# A nanobody at the strand and helix of a DUF6884 protein

A phenylalanine sits at the center of this site, on a strand beside a helix, with a methionine and an isoleucine nearby and an aspartate just along the chain. It belongs to our target, a DUF6884 domain-containing protein from Flavobacteriales. Every structure and binding outcome here comes from computation, not measurement.

The target: MLAYCTYCSAKKTHSEELLPAIDLYKSERITAVFNLAKTECRRFLILSGKLGVIEPYQKIDYYDHLLKPSEVDGHAELVASQLKEKKISQLVFFMNSITHDKNIKPYADCIIKAAAKSQISIEFRDAPFSD

The starting binder, a nanobody of 125 residues: QVQLQESGGGLVQAGGSLRLSCAASGRTLNLGTVGWFRQAPGKEREFVATILLKYGIEYYTDSVKGRFTISRDNAKNTVYLQMNSLKPDDTAVYYCAANNNYFGSWPFENDLYYWGQGTQVTVSS

The predicted pose of the binder on its target:
Amino acid sequence: MLAYCTYCSAKKTHSEELLPAIDLYKSERITAVFNLAKTECRRFLILSGKLGVIEPYQKIDYYDHLLKPSEVDGHAELVASQLKEKKISQLVFFMNSITHDKNIKPYADCIIKAAAKSQISIEFRDAPFSD
Amino acid sequence: QVQLQESGGGLVQAGGSLRLSCAASGRTLNLGTVGWFRQAPGKEREFVATILLKYGIEYYTDSVKGRFTISRDNAKNTVYLQMNSLKPDDTAVYYCAANNNYFGSWPFENDLYYWGQGTQVTVSS
Repeated sequence: MLAYCTYCSAKKTHSEELLPAIDLYKSERITAVFNLAKTECRRFLILSGKLGVIEPYQKIDYYDHLLKPSEVDGHAELVASQLKEKKISQLVFFMNSITHDKNIKPYADCIIKAAAKSQISIEFRDAPFSD
Repeated sequence: QVQLQESGGGLVQAGGSLRLSCAASGRTLNLGTVGWFRQAPGKEREFVATILLKYGIEYYTDSVKGRFTISRDNAKNTVYLQMNSLKPDDTAVYYCAANNNYFGSWPFENDLYYWGQGTQVTVSS
């Protein structure tokens, strides 16, 4: 199964209630990739720095965590396990350049390692917006 | 059509350094992914390093991490592999490979359509 995927955002909606992930993250990029996936009838996943890959309607708590380089190996193991459970065989990962935002690099490293560990193909595409 | 040529191999003492070059011939290329691979006698070819040029993502096999650096020179349409702290176990024929597309896939070899002829690196003790 092919999924479109992009990383989470720092800007989030504050709420005492659980929110669907797509409503928690305040990002034109995430919304645009989600809408593209719907138009092309593809699964959509969000790479969270805390929760691994999550579904757009999965309800999650507010959190404030940026994936750090030291955490990438363990997080990639979590993500690889999740991708296998979700029966994903192909990923298209949408991202901006790390030369403009180095905080993206741990997320890119994570998804590459997770794809290698789960033996799935991954393609990279330009994200339509930046945060 | 892309033709790749490796250079910079040779004989070096353990602990030494070499810089390999991978040049694309003919004209400006829209390379998406460039990788380095190596094959020692009697062994399967193995992945060494890759760069996804548009995104600036570099990835290294564990045995070379911290010693090897992949880089590019856009003006010369060339990708380099700087190899420091060389060990006898690094002895191999080194190949560069490339694709026009901006994707990496597992296994990386399956998506690289253009391959060079290889350059020998020999690390003596």

Numbering runs sequentially along each chain, without an antibody scheme. That phenylalanine is target F124, and the binder's CDR2 loop surrounds it with L52, Y55 and I57. Binder K54 forms a salt bridge with target D126, while CDR3 lies along the target strand from S121 to E123. Each round changes the baseline, meaning the best design so far.

## The patch around target F124

We begin in CDR2 with G56N and I57N. Predicted affinity falls, and the starting design stays. Binder G56 only grazes target I98, but I57 rests against target M95 and F124, and the variant finds no reliable pose. A polar amide probably suits that greasy patch poorly, though losing the flexible glycine may also matter.

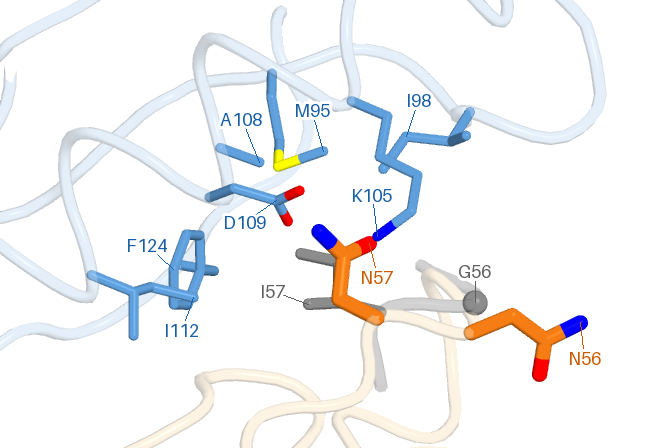
Binder G56N and I57N near target M95, I98 and F124, with old side chains gray, new ones orange and target residues blue. These views use one predicted model apiece and draw its polar contacts as dashes; the description keeps to bonds found in a majority of the models.

Next come Y55D in CDR2 and G104H in CDR3, and predicted binding is weaker. In the baseline, Y55 lies against target M95, F124 and R125 and hydrogen-bonds to D126, while G104 bonds backbone to backbone with target I122. The variant cannot be placed with confidence. Aspartate may repel target D126, or histidine may crowd the strand.

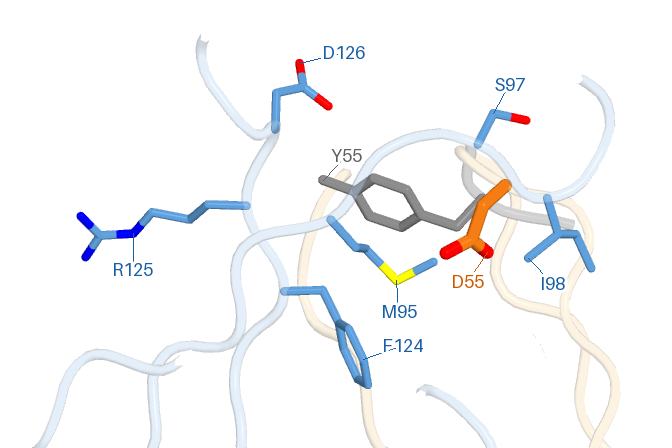
Binder Y55D, laid onto the earlier pose, beside target M95, F124, R125 and D126.

Now we try I57V in CDR2 with S105L in CDR3. Predicted affinity rises, making this the baseline. V57 keeps target M95 and F124 and adds I112. Where serine touched target S121, L105 reaches I112 and F124, so both changes plausibly improve the hydrophobic fit. Elsewhere, binder Y55 gains a backbone hydrogen bond to target I98, binder F103 trades contact with target E123 for a backbone bond to F124, and binder W106 meets target I122.

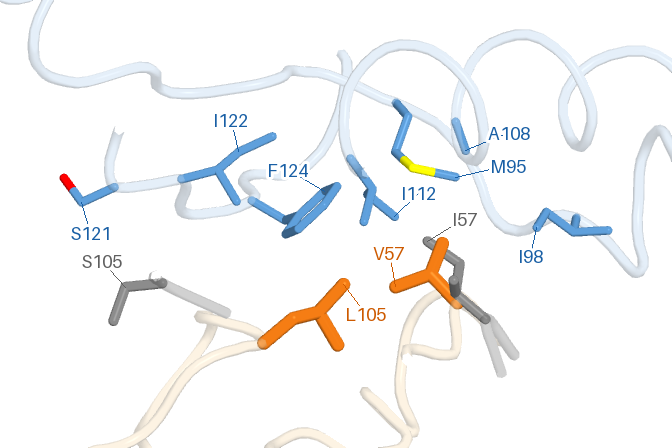
Binder I57V and S105L among target M95, I112, S121 and F124.

## The aromatic side chains of CDR2 and CDR3

Y59S in CDR2 with F103Y in CDR3 is computed to be strongly unfavorable. Baseline Y59 covers I112 and A116 on the target helix, and F103 bonds to the backbone of target F124. No dependable pose emerges for the variant. Serine is probably too small to cover the helix, although this round cannot separate the changes.

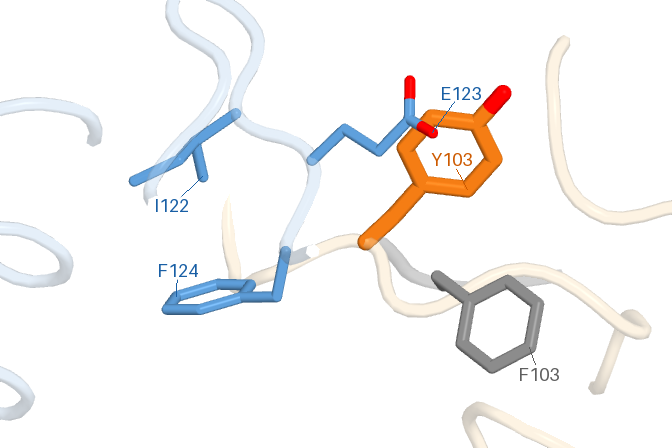
Binder F103Y beside target I122, E123 and F124.

With N99A and W106R, both in CDR3, predicted affinity falls sharply. N99 has no steady target contact, whereas W106 spreads over target A115, A116, S121 and I122. The variant's placement is uncertain, so the cause could be the lost ring, an altered loop shape, or the combination.

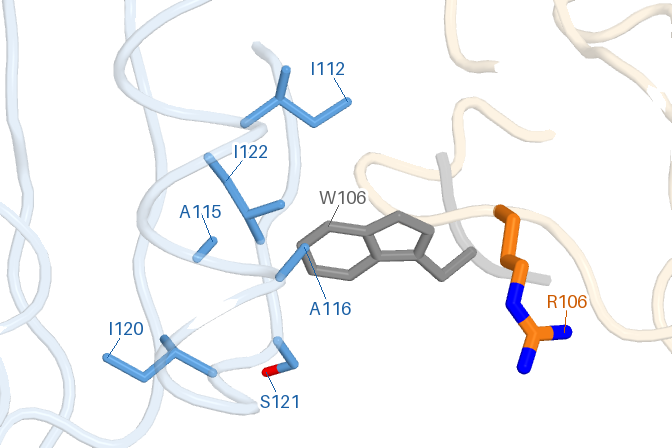
Binder W106R near target A115, A116, S121 and I122.

Back in CDR2, K54E and Y55Q make predicted binding much weaker. K54 pairs with target D126, and Y55 spans target M95 and F124 through D126. Without them, no convincing pose appears. Glutamate would set acid against acid, and glutamine lacks tyrosine's broad, flat surface.

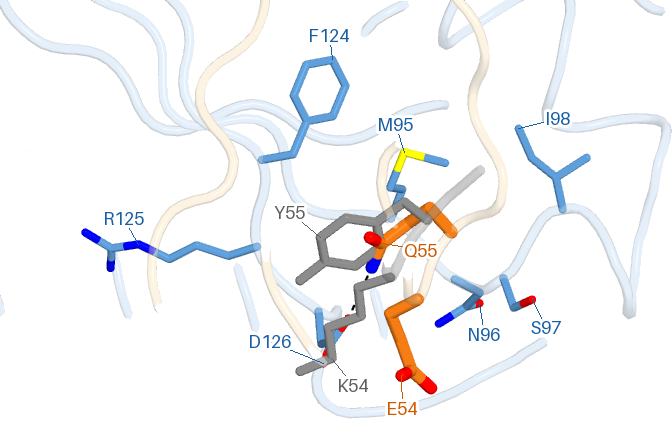
Binder K54E and Y55Q facing target M95, F124, R125 and D126.

The pair Y55K and L105Y is far inferior by the score. Both original side chains touch target F124, with L105 also against I112, and the variant has no trustworthy pose. Lysine is probably a poor substitute for a packed ring, and tyrosine may be too bulky for the leucine's space.

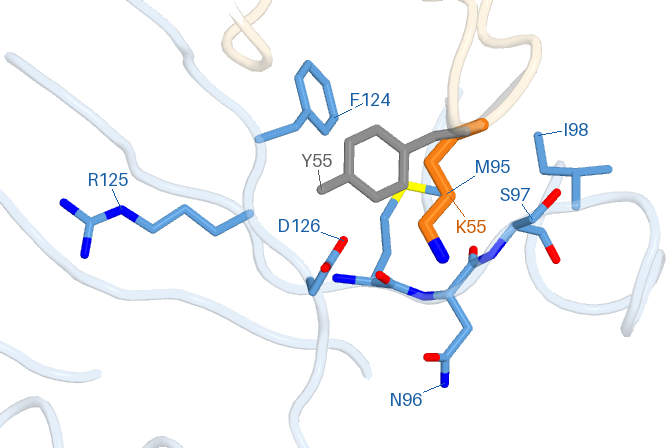
Binder Y55K, laid onto the earlier pose, near target M95, F124, R125 and D126.

What about Y59L with F103W? It is predicted to be very harmful. In the baseline, Y59 leans on target I112 and A116 and F103 bonds to the F124 backbone, but the variant cannot be placed reliably. Leucine may cover the helix less well, or tryptophan may crowd the strand.

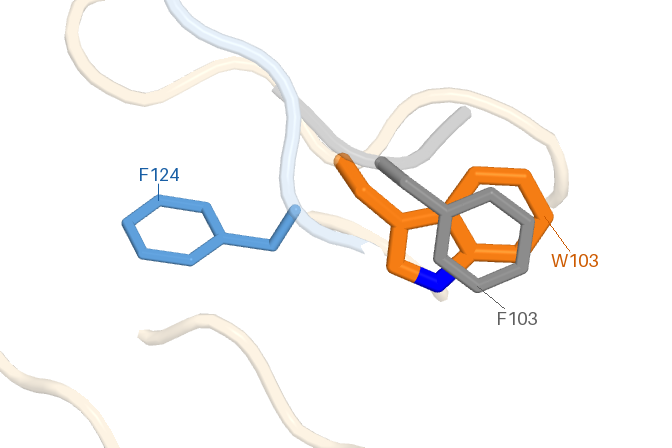
Binder F103W next to target F124.

## Along the target strand to D126

Combining K54R and F103Y lowers predicted affinity, so the baseline stands. R54 keeps the salt bridge to target D126 and also packs against it. Y103 rests on target R125, replacing the backbone bond to F124. Binder L105 loses target F124, and binder W106 loses target A116. These losses may outweigh new contacts from binder V57 to target A108 and from binder D62 to target K113.

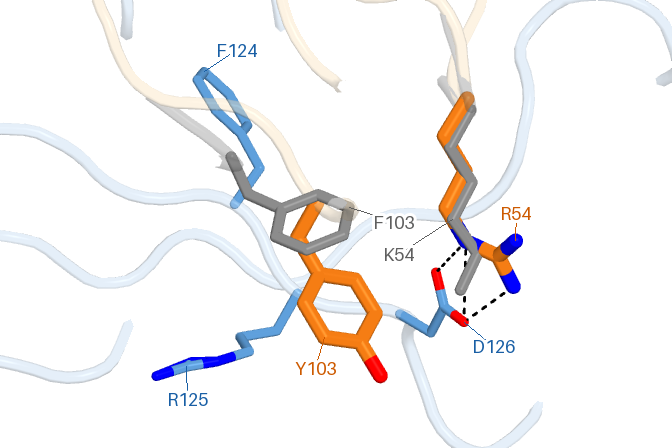
Binder K54R and F103Y along target F124, R125 and D126.

The next round brings N99V and F103N, and predicted binding is stronger. Both carry forward. V99, like the asparagine, makes no steady target contact, and N103 keeps the backbone bond to target F124, which evidently needs no ring. Binder L105 and W106 actually lose packing on target F124 and I122, respectively, so the contacts do not explain the gain.

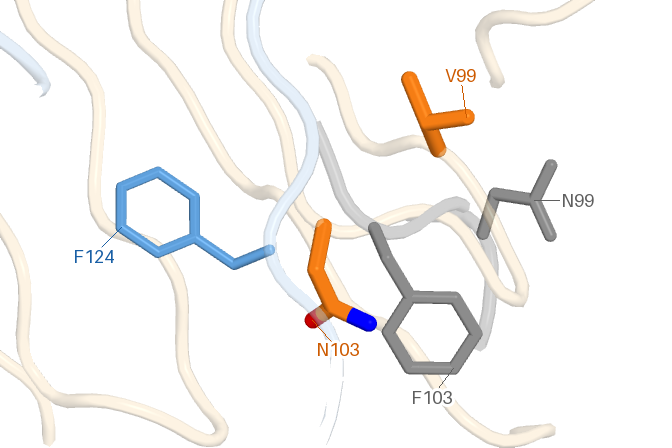
Binder N99V and F103N, with target F124.

On this baseline, Y55D with G104I is computed to be highly unfavorable. Y55 still packs against target M95, F124 and R125 and bonds to D126, while G104 merely brushes target I122 and E123. The variant lacks a reliable pose. An acid again replaces the ring, and a branched side chain may also strain CDR3.

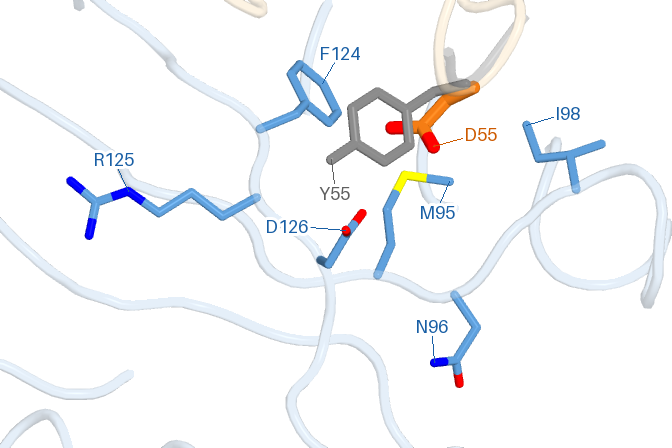
Binder Y55D, laid onto the earlier pose, among target M95, F124, R125 and D126.

Y55P and E58A, both in CDR2, send predicted affinity far down. E58 hardly reaches target I112, so suspicion falls on losing Y55's packing and its bonds to target D126, though no credible pose is available to check. Proline also restricts the backbone and has no amide hydrogen to donate.

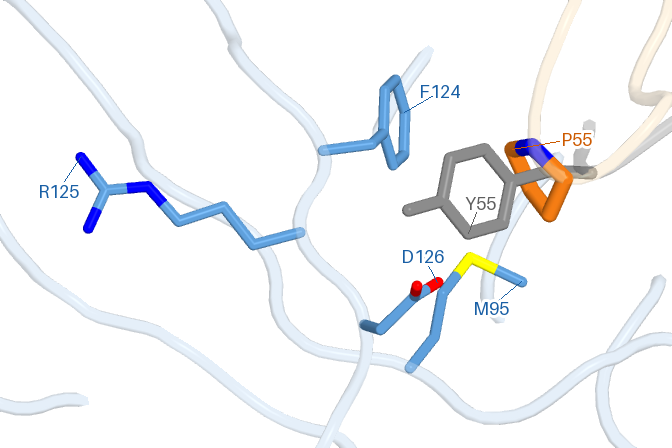
Binder Y55P beside target M95, F124, R125 and D126.

## CDR2 between helix and strand

Now take G56K with Y59F: predicted binding is much weaker. K56 just grazes target T99, where glycine had no steady contact. F59 retains tyrosine's contacts with target I112, K113 and A116, but binder V57 loses target F124. These modest differences hardly explain so large a drop. The loop may need glycine's flexibility, or the tyrosine hydroxyl may matter.

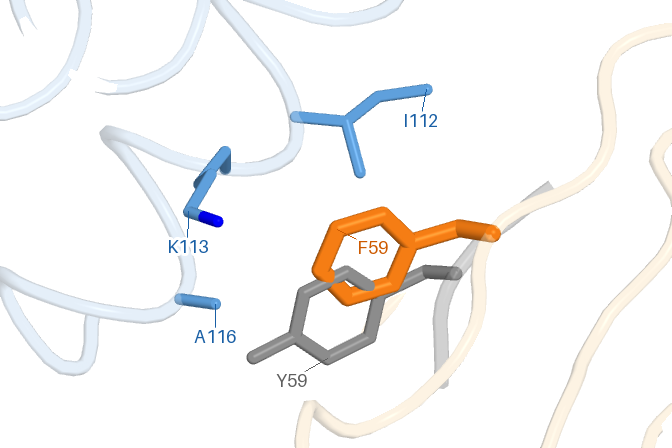
Binder Y59F against target I112, K113 and A116.

L52I together with K54R is superior by the score and becomes the baseline. I52 sits against target F124 as leucine did, and R54 preserves lysine's salt bridge to target D126. The contacts show no clear reason for the gain, and neither change can take sole credit. Arginine is evidently acceptable here, which hints that F103Y was the burden in their earlier pairing.

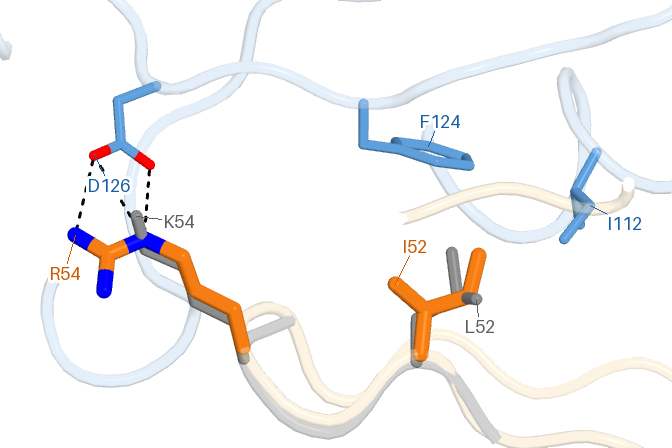
Binder L52I and K54R near target I112, F124 and D126.

## CDR3 beside target S121 and I122

T33S in CDR1 with W106R in CDR3 is predicted to be helpful, and both are kept. Binder position 33 has no steady target contact either way. R106 lies against target S121, the tryptophan's only remaining packing partner. Binder D62, in the framework, gains a salt bridge to target K113, while binder L105 loses packing on target I122. W106R fared badly alongside N99A, when the tryptophan covered more surface, so its effect probably depends on the surrounding loop.

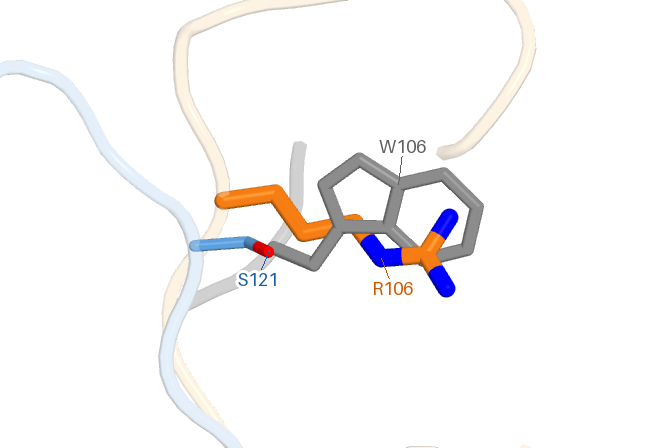
Binder W106R beside target S121.

With E58T in CDR2 and Y102G in CDR3, predicted affinity falls steeply. Binder position 58 skims target D109 and I112 before and after. Y102, however, hydrogen-bonds to the backbone of target I122 and packs against E123, and glycine does neither. That loss is the likelier cause, despite a new contact between binder L105 and target A116.

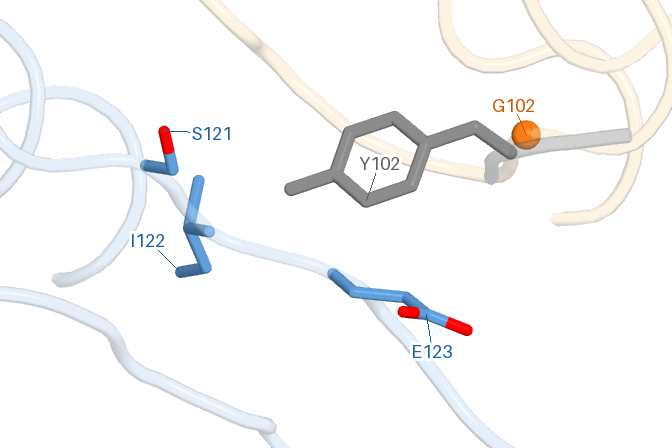
Binder Y102G along target S121, I122 and E123.

The CDR3 changes L105I and P107Q are inferior by the score. I105 keeps leucine's packing on target I112 and its backbone bond to I122. Q107 hydrogen-bonds to the backbone of target A116, where proline only brushed I120. The contacts do not account for the decline, but proline may help hold the loop in shape.

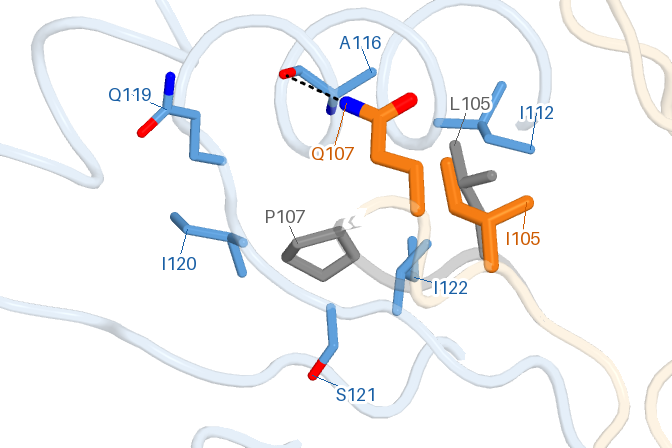
Binder L105I and P107Q near target I112, A116, I120 and I122.

R54D with Y102F is computed to be strongly unfavorable. D54 loses the salt bridge to target D126 and has no steady contact. F102 still rests on target E123 but loses the bond to I122, presumably for want of the hydroxyl. New packing of binder L105 on target A116, and of binder P107 on target Q119, does not compensate.

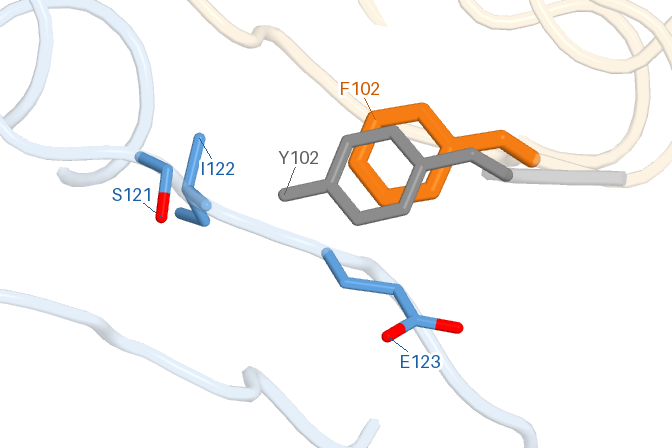
Binder Y102F beside target S121, I122 and E123.

## The whole interface

The best design is the baseline set by T33S and W106R, which also carries L52I, K54R, I57V, N99V, F103N and S105L. Its predicted binding is far stronger than the starting design's, and its interface is modelled with confidence.

Its sequence: QVQLQESGGGLVQAGGSLRLSCAASGRTLNLGSVGWFRQAPGKEREFVATIILRYGVEYYTDSVKGRFTISRDNAKNTVYLQMNSLKPDDTAVYYCAAVNNYNGLRPFENDLYYWGQGTQVTVSS

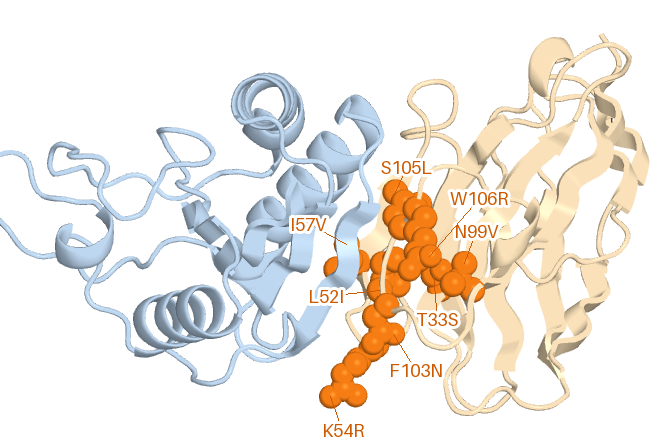
The whole final complex, with the target pale blue, the binder pale orange and side chains that differ from the start as orange spheres.

So what does this target want? Because changes come in pairs, single-position preferences are inferences. The predictions favor hydrophobic cover over target M95, I112 and F124, supplied by aliphatic side chains at binder positions 52, 57 and 105 and by tyrosine at 55. Every variant replacing that tyrosine loses a reliable pose. They also favor a positive charge at binder 54, facing target D126, and tyrosine at binder 59 against the helix.

Along the strand, they favor hydrogen bonds from binder Y102 and the backbone of L105 to target I122, and from the backbone of binder N103 to target F124. Binder 103 needs no ring, and 106 accepts arginine in a suitable context. The predictions argue against acids near target D126, a polar side chain at binder 57, and larger rings at 103. They also counsel caution in replacing binder G56, G104 and P107, which touch little but may shape the loops.